Shaping a minibinder for a MurR/RpiR family regulator

The target is a MurR/RpiR family transcriptional regulator from Bacillota, or possibly one domain of it. Its binding site is mostly helical, with greasy leucine, methionine and phenylalanine side chains set among lysines and polar loops.

Target sequence: MEVSVRLKIKSLYNGLSTKEQNIADYILENPISVAHNSISYLSDELNVADSTLFQFAKKLGYSGFKEFKMAILIEENNFSTTSIHEKIEIDDNELTMAQKVFDSNIKTLTNTKKILGLDDLKKSG

Starting minibinder, 71 residues long: SALRRLRASLDESERLVREIDAYYKKNGMPPSPEFIKSKRDVAMQAKLLKQLEEVERQDPGDGEEFEALNQ

Backbone model:
Amino acid sequence: MEVSVRLKIKSLYNGLSTKEQNIADYILENPISVAHNSISYLSDELNVADSTLFQFAKKLGYSGFKEFKMAILIEENNFSTTSIHEKIEIDDNELTMAQKVFDSNIKTLTNTKKILGLDDLKKSG
Amino acid sequence: SALRRLRASLDESERLVREIDAYYKKNGMPPSPEFIKSKRDVAMQAKLLKQLEEVERQDPGDGEEFEALNQ
């Protein structure tokens, strides 16, 4: 399964009901808005039940709407690029990818600190 | 939890940024391009994590209004 929310939606699109396609279109057009609003607000905007949005997230492979919103946030913050130091594994999801990105930057900063000599260097004679 | 692990990593990054930033300022040195990028990346990570924590705090889960009574 795709790690990207956008790619998951696009790959499933033609198999979605008309209602589900309307949800998909809204999400693709308004990802940040979706991520920042409650399920109840979005269900009202889309004229669907909360459970419809919940089941949509489940169809995409998320455990629920909360995980779905987190995945959108991670994707929209450019954490989808594979050029950031770590390899994506088969069993990665958006959160494990984000963890790898955070940890990779620690490695970079730690190396900078060592190069500059800011570590507590042991003074051994 | 996943968010707690991300927070721990971000806290470490922020500490490192502060230390390196102070070194550059104390020595009147221009920061390296790599550090400038890393500092920008930490700022982006902080923004993301704040948003993720907000989602967890204010939107604890889908269908919770019907499931809270069961468990």
């Amino acid at each position: 399964m795709e790690v990207s929310v956008r790619l998951k939606i696009k790959s499933l699109y033609n198999g979605l009901s008309t209602k589900e396609q309307n949800i998909a279109d809204y999400i693709l057009e308004n990802p940040i808005s979706v991520a920042h609003n409650s399920i109840s607000y979005l269900s009202d905007e889309l004229n669907v039940a909360d459970s419809t949005l919940f089941q949509f997230a489940k169809k995409l492979g998320y455990s629920g709407f909360k995980e779905f919103k987190m995945a959108i946030l991670i994707e929209e913050n450019n954490f989808s690029t594979t050029s950031i130091h770590e390899k994506i594994e088969i069993d990665d999801n958006e959160l494990t990818m984000a963890q790898k990105v955070f940890d990779s930057n620690i490695k970079t900063l730690t190396n900078t600190k060592k190069i500059l000599g800011l570590d507590d260097l042991k003074k051994s004679g | 939890s996943a968010l707690r692990r991300l927070r721990a990593s971000l806290d470490e990054s922020e500490r490192l940024v502060r230390e390196i930033d102070a070194y550059y300022k104390k020595n009147g040195m221009p920061p390296s391009p790599e550090f400038i990028k890393s500092k920008r990346d930490v700022a982006m990570q902080a923004k993301l994590l704040k948003q993720l924590e907000e989602v967890e705090r204010q939107d604890p889960g889908d269908g919770e209004e019907f499931e809270a009574l069961n468990q």

All structures and binding effects here are predictions, and none has been measured. Binder residues are spelled out (leucine 6), while target residues take three-letter names (Phe102).

The binder's first helix runs along the target from Ala98 to Leu118, and its second covers Met70, Leu73 and Ile74 before leading into a loop and a third helix. Each variant is built on and compared with the current lead, initially the starting design.

Is this binder improved by changing glutamine 45 to methionine and leucine 52 to valine? Both sit in the second helix, the glutamine against Phe79 and Phe102, the leucine against Met70, Leu73 and Ile74. It appears not; predicted binding worsens sharply. Methionine adds contact with Asn105, but valine only grazes Met70 and Leu73, probably because it is too short for this greasy patch.

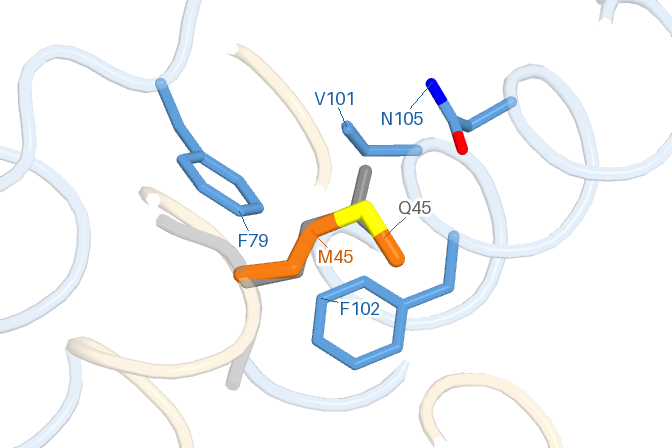
Glutamine 45 to methionine near Phe79, Phe102 and Asn105, with the old side chain gray, the new one orange and target residues blue. Here and below, any dashes link polar atoms that lie close in one sampled model; the description keeps to bonds found in a majority of the models.

Does changing valine 17 to proline, glutamate 34 to aspartate and leucine 52 to glutamine favor or disfavor binding? The originals touch Leu109, Thr108 and the Met70 patch, respectively. It strongly disfavors predicted binding. No reliable bound structure emerges. Proline may disrupt the first helix, and polar glutamine seems a poor match for the patch.

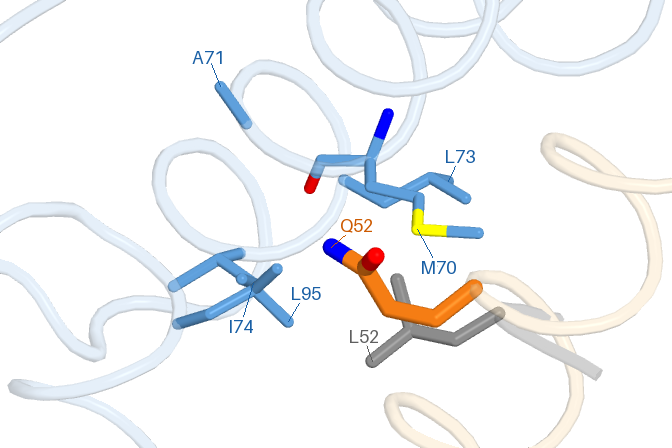
Leucine 52 to glutamine, overlaid on the earlier pose near Met70, Leu73 and Ile74.

Would changing arginine 5 to tyrosine and leucine 49 to threonine leave binding unaffected? The arginine just brushes Gln99, while the leucine rests on Phe102. No, predicted binding drops steeply. The variant cannot be placed with confidence, though a smaller, more polar threonine plausibly covers Phe102 poorly.

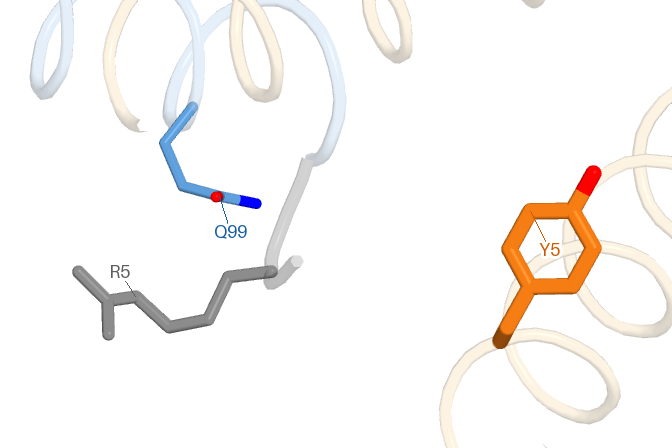
Arginine 5 to tyrosine, overlaid on the earlier pose beside Gln99.

What happens on changing leucine 6 to methionine, aspartate 59 to phenylalanine and aspartate 62 to glutamate? The leucine touches Ala98, Gln99 and Phe102. In the loop, aspartate 59 pairs with Lys69 and aspartate 62 touches Phe65. Predicted binding improves, and this variant becomes the current lead.

Methionine keeps the same neighbors, while phenylalanine lies across His36, Asn37, Ser38 and Lys69. Glutamate takes over the Lys69 salt bridge and hydrogen-bonds to the Ile39 backbone, and its own backbone bonds to those of Phe65 and Lys66. Nearby, phenylalanine 66 now reaches Ile39. The ring's broad surface and the acid's longer reach probably anchor the loop, though no single substitution can take the credit.

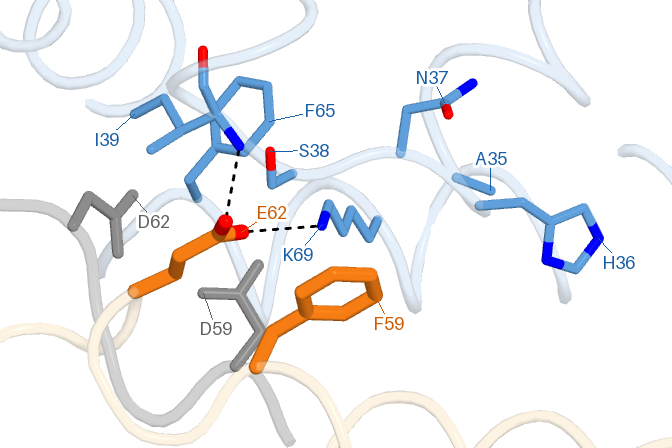
Aspartate 62 to glutamate and aspartate 59 to phenylalanine, near His36, Ile39, Phe65 and Lys69.

Would changing phenylalanine 35 to serine and glutamate 62 to leucine mature affinity? The phenylalanine covers Leu109, and the glutamate links Ile39, Phe65, Lys66 and Lys69. No, predicted affinity erodes badly, and the binding position becomes uncertain. Serine offers little greasy surface and leucine cannot form a salt bridge, so either may be responsible.

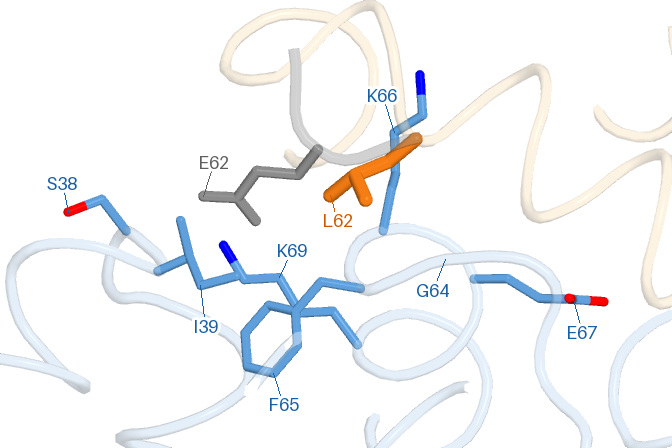
Glutamate 62 to leucine, overlaid on the earlier pose near Ile39, Phe65 and Lys69.

Should isoleucine 20 to tyrosine, methionine 44 to threonine and glutamine 45 to asparagine go forward? The isoleucine meets Leu109, Thr112 and Lys113, the methionine skims Asn77 and Phe79, and the glutamine touches Phe79 and Phe102. No; together they undermine predicted binding. Tyrosine adds hydrogen bonds to the target backbone, but asparagine loses Phe79, and bonds to Asn77 and Asn105 disappear elsewhere. The second helix may sit less snugly.

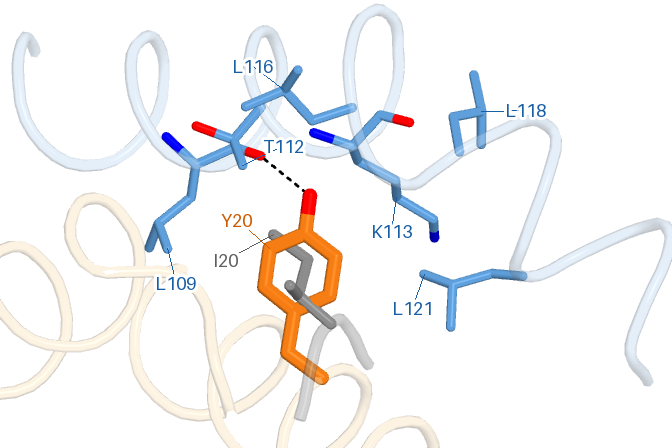
Isoleucine 20 to tyrosine beside Leu109, Thr112 and Lys113.

Is the binder improved by changing glutamate 19 to valine, isoleucine 20 to tyrosine and phenylalanine 59 to aspartate? The glutamate pairs with Lys113, which the isoleucine also touches, and the phenylalanine spans His36 to Ser38. It appears not; modelled binding is far weaker. Valine and tyrosine reach Leu121, but the salt bridge is gone and aspartate merely grazes Lys66. Glutamate 62 also loses backbone bonds, suggesting a loosened loop.

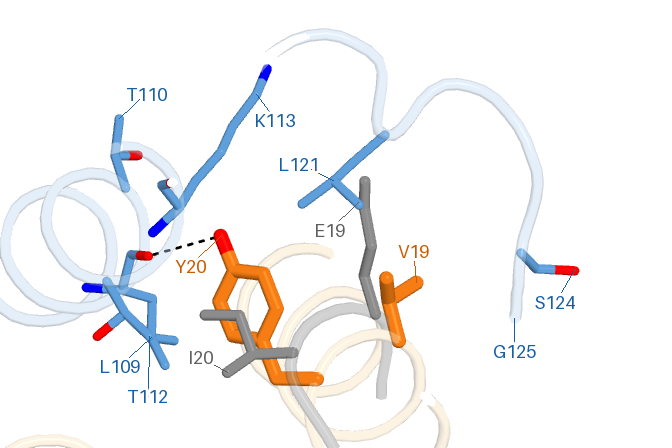
Isoleucine 20 to tyrosine and glutamate 19 to valine, near Leu109, Lys113 and Leu121.

Does changing glutamate 12 to histidine and leucine 48 to isoleucine help or hinder binding? The glutamate touches Ile106, and the leucine sits among Leu73, Ile74, Asn77 and Phe79. It is predicted to do neither, so the current lead stays. Both replacements keep those partners, with isoleucine adding Phe102, so the packing is probably comparable.

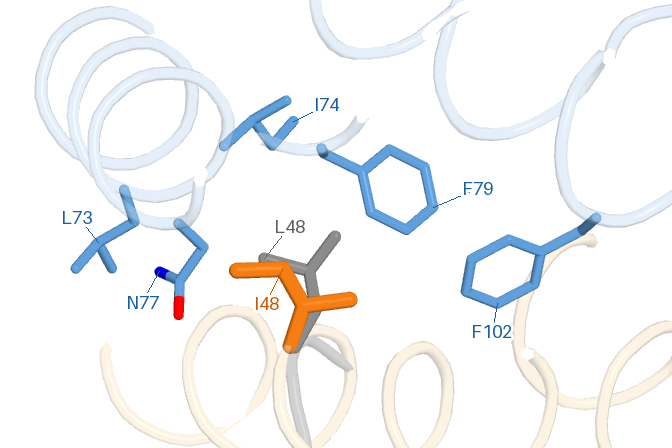
Leucine 48 to isoleucine among Leu73, Ile74, Asn77, Phe79 and Phe102.

Is binding unaffected by returning phenylalanine 59 to aspartate and glutamate 62 to aspartate? Between them, they hold the loop against His36 to Ile39, Phe65, Lys66 and Lys69. No, computed binding drops. Aspartate 59 makes only a backbone hydrogen bond with Lys66, and aspartate 62 only touches Ile39. Since methionine 6 remains, the loop pair appears to matter in its own right.

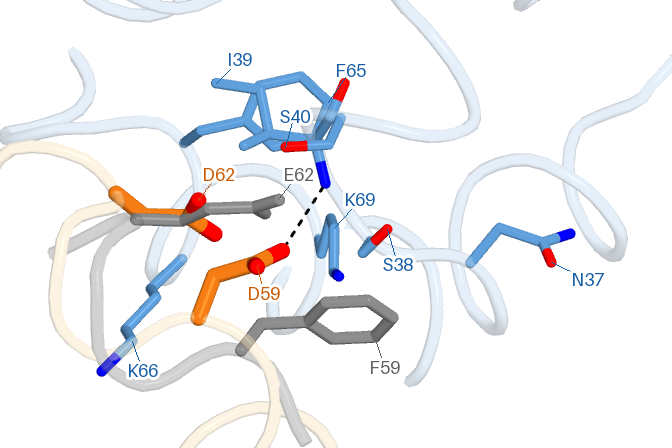
Glutamate 62 to aspartate and phenylalanine 59 to aspartate, near Ile39, Lys66 and Lys69.

Suppose the second helix changes serine 38 to histidine, methionine 44 to tryptophan and leucine 48 to serine. The serine meets Asn105 and Leu109, the methionine skims Asn77 and Phe79, and the leucine covers Leu73 and Ile74. What happens to binding? It is expected to weaken greatly. Histidine touches Thr108 and tryptophan bonds to the Asn77 backbone, but serine 48 loses Leu73 and Ile74. Uncovering that hydrophobic surface is one likely cost.

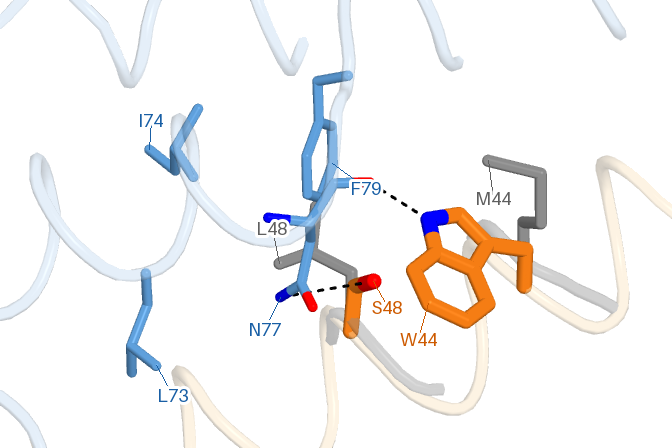
Leucine 48 to serine and methionine 44 to tryptophan, near Leu73, Ile74, Asn77 and Phe79.

Would glutamate 56 to aspartate and glutamine 58 to arginine count as affinity-maturing? At the end of the second helix, the glutamate hardly reaches Lys66 and Met70, and the glutamine has no consistent partner. Yes, predicted affinity rises, and this variant becomes the current lead. Aspartate forms a salt bridge with Lys66 and rests on Met70, while arginine hydrogen-bonds to the His36 backbone. The shorter acid may place its charge better, and the long arginine may bridge a gap; either or both could explain the gain.

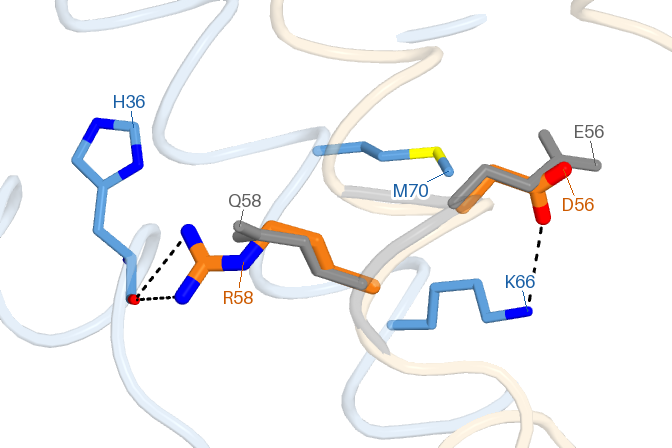
Glutamate 56 to aspartate and glutamine 58 to arginine, with His36, Lys66 and Met70.

Should leucine 10 to aspartate and phenylalanine 59 to tyrosine be kept? The leucine leans on Phe102, and the phenylalanine on His36 to Ser38 and Lys69. No; they severely undermine predicted binding. There is no dependable structure to inspect, but a negative charge against the Phe102 ring is probably costly.

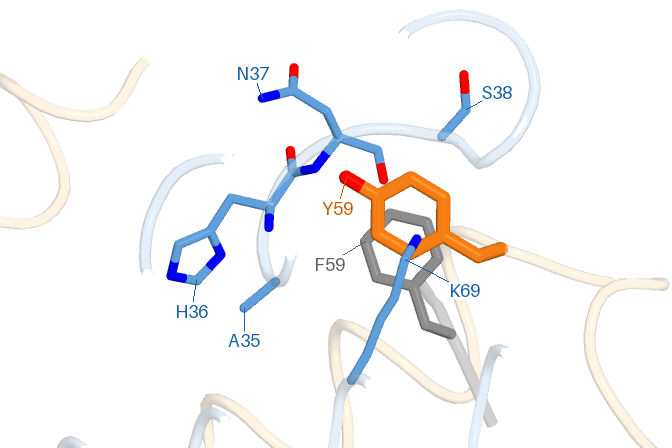
Phenylalanine 59 to tyrosine near His36, Asn37, Ser38 and Lys69.

Is the binder improved by changing methionine 6 to glycine, leucine 48 to isoleucine and phenylalanine 59 to tyrosine? These cover the patches around Ala98, Leu73 and His36, respectively. It appears not; predicted binding is much worse. Tyrosine bonds to the His36 and Asn37 backbone, but glycine loses methionine's packing, and isoleucine now misses Leu73 and Ile74. Isoleucine was tolerated earlier, so suspicion leans toward the other two, with glycine possibly also destabilizing its helix.

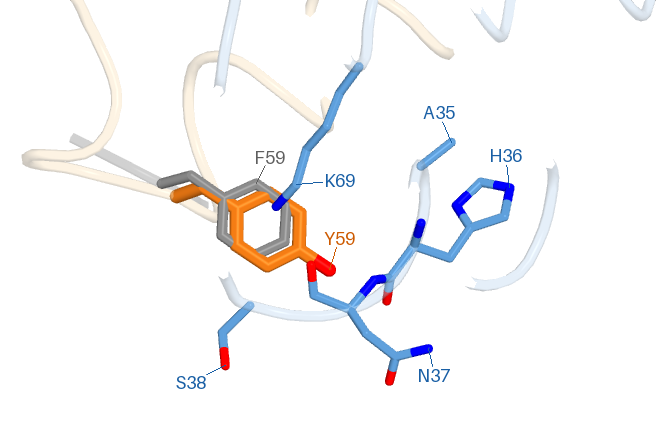
Phenylalanine 59 to tyrosine beside Ala35 to Ser38 and Lys69.

Does changing serine 38 to alanine and glutamine 45 to alanine favor or disfavor binding? The serine contacts Asn105 and Leu109, and the glutamine Phe79 and Phe102. In the prediction it does neither, and the current lead stands. The Asn105 hydrogen bond goes, but the alanines still touch Leu109 and both rings, suggesting that neither polar side chain is essential.

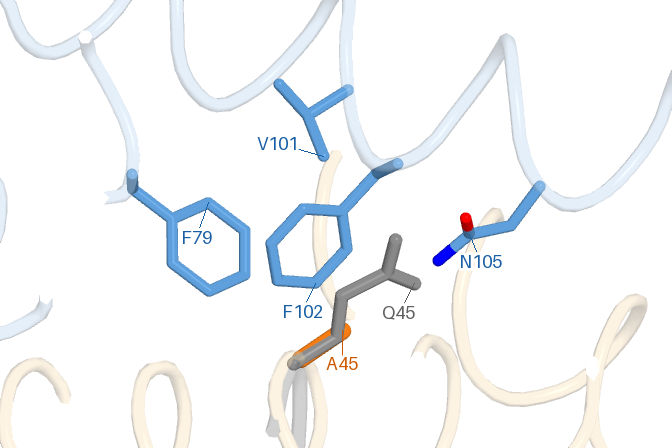
Glutamine 45 to alanine near Phe79, Val101, Phe102 and Asn105.

Would changing leucine 16 to asparagine and glutamate 62 to aspartate leave binding as it is? The leucine touches Leu109, while the glutamate ties the loop to Ile39, Phe65, Lys66 and Lys69. No, modelled binding falls. Asparagine gains a hydrogen bond to Lys113, and aspartate keeps the salt bridge but loses the backbone bond with Lys66. The third helix also lets go of Ser63 and Gln55, so the shorter acid may shift this end of the binder.

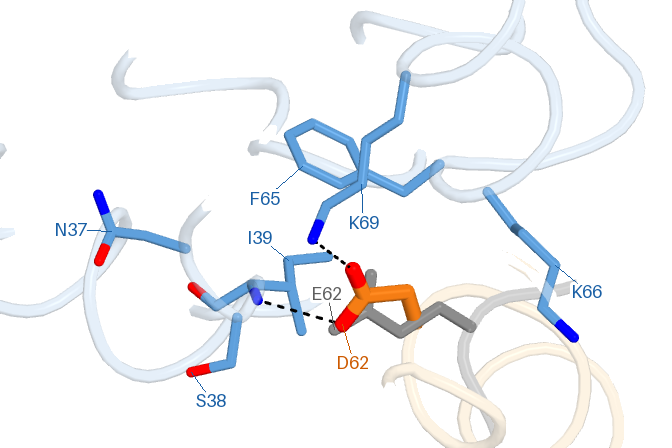
Glutamate 62 to aspartate near Ile39, Phe65, Lys66 and Lys69.

What follows from changing tyrosine 23 to histidine, glutamine 45 to methionine and glutamate 64 to serine? The tyrosine lies on Leu116 and Leu118, the glutamine on Phe79 and Phe102, and the glutamate on Ser63. Binding is expected to weaken. All those contacts survive, and methionine reaches Asn105 as serine 38 loses its bond there. Such small shifts do not clearly explain the decline.

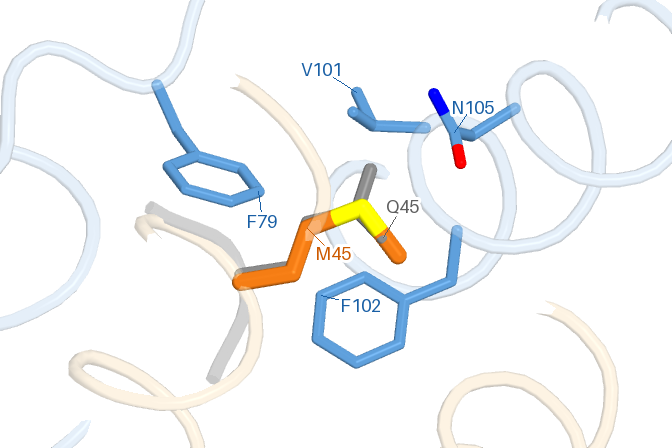
Glutamine 45 to methionine beside Phe79, Val101, Phe102 and Asn105.

Would changing methionine 6 to phenylalanine, tyrosine 24 to leucine and aspartate 56 to methionine mature affinity? The methionine touches Ala98, Gln99 and Phe102, the tyrosine touches Leu116, and the aspartate pairs with Lys66. No, computed affinity erodes sharply. The replacements keep those neighbors, but the Lys66 salt bridge and a backbone bond to Gln99 vanish. Phenylalanine adds Leu95 while leucine 49 loses Phe102, perhaps a sign of crowding.

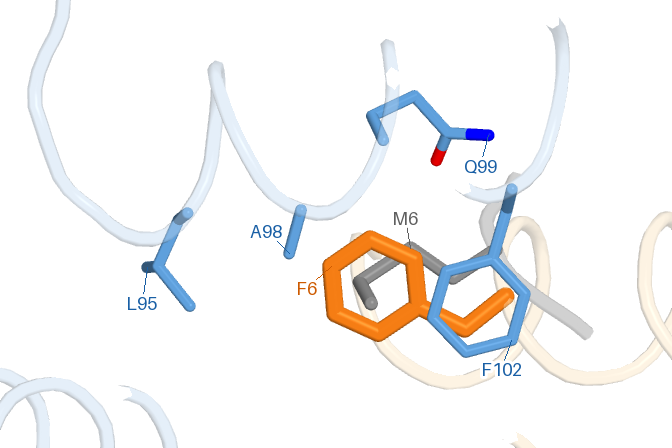
Methionine 6 to phenylalanine among Leu95, Ala98, Gln99 and Phe102.

Should leucine 3 to arginine, leucine 48 to methionine and phenylalanine 66 to asparagine go forward? The leucines cover Met70 and the Leu73 patch, while the third helix's phenylalanine meets Ile39, Asp50, Ser51 and Phe54. No; predicted binding suffers. Arginine and asparagine find no stable partners, and methionine trades Leu73 and Asn77 for Phe102. Lost hydrophobic packing is the likely cause.

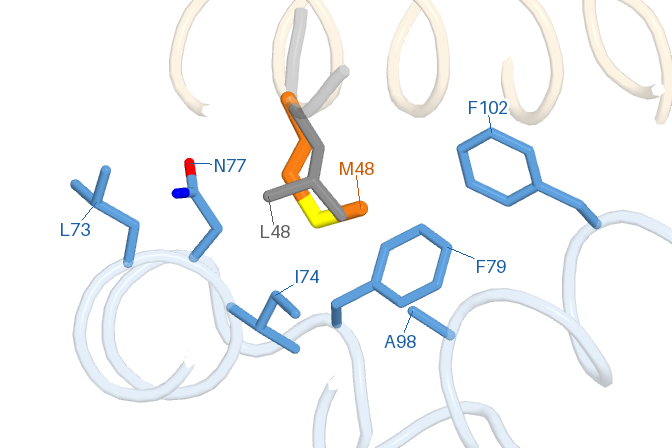
Leucine 48 to methionine near Leu73, Ile74, Asn77, Phe79 and Phe102.

Is the binder improved by changing glutamine 45 to isoleucine and phenylalanine 59 to tyrosine? The glutamine touches Phe79 and Phe102, and the phenylalanine covers His36 to Ser38 and Lys69. It appears not; predicted binding worsens. Isoleucine adds Asn105 and tyrosine bonds to the His36 and Asn37 backbone, while methionine 6 loses Ala98 and serine 38 its bond to Asn105. These mixed changes leave the cause unclear.

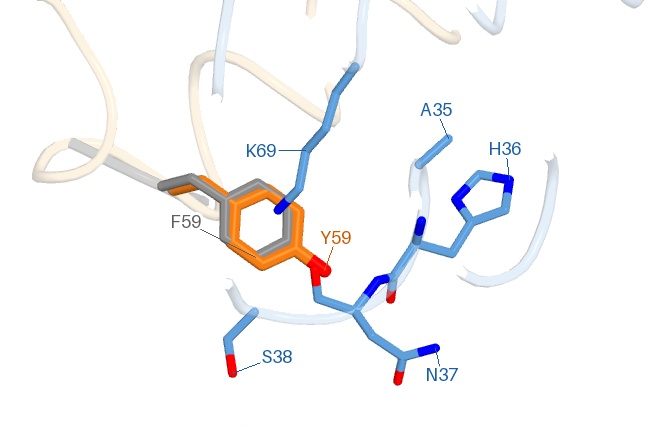
Phenylalanine 59 to tyrosine alongside His36, Asn37, Ser38 and Lys69.

The best design overall combines leucine 6 to methionine, glutamate 56 to aspartate, glutamine 58 to arginine, aspartate 59 to phenylalanine and aspartate 62 to glutamate. It is predicted to bind far better than the starting design, with a confidently modelled interface.

Final sequence: SALRRMRASLDESERLVREIDAYYKKNGMPPSPEFIKSKRDVAMQAKLLKQLEEVDRRFPGEGEEFEALNQ

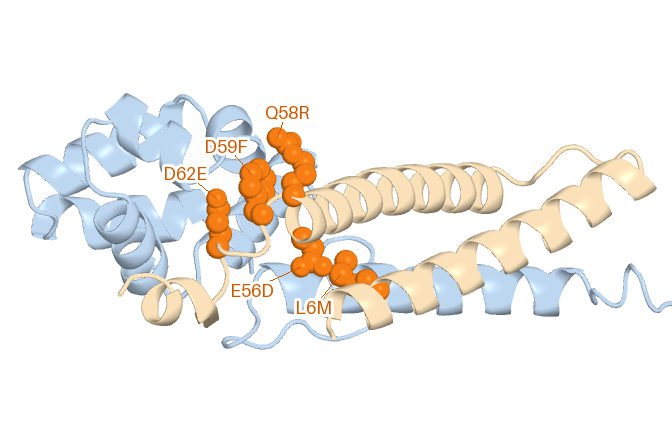
The final complex, with the target pale blue, the binder pale orange and side chains that differ from the start as orange spheres.

Most substitutions were tested only in combination, so lessons about single positions are inferences. Along the helices, the predictions favor hydrophobic coverage: methionine 6 and leucines 10 and 49 around Phe102, leucines 3, 48 and 52 over the stretch from Met70 to Phe79, and leucine 16, isoleucine 20 and phenylalanine 35 on Leu109. Phenylalanine 66 extends that coverage to Ile39 and Phe54, whereas alanine seems enough at binder positions 38 and 45.

Around the binder's loop, the predictions favor more specific chemistry: aspartate 56 facing Lys66, arginine 58 reaching the His36 backbone, phenylalanine 59 across His36 to Ser38, and glutamate 62 linking Ile39 with Lys69. They argue against small or polar residues at the main hydrophobic positions, proline or glycine in the first helix, aspartate or tyrosine at binder position 59, and shortening or removing the acid at binder position 62.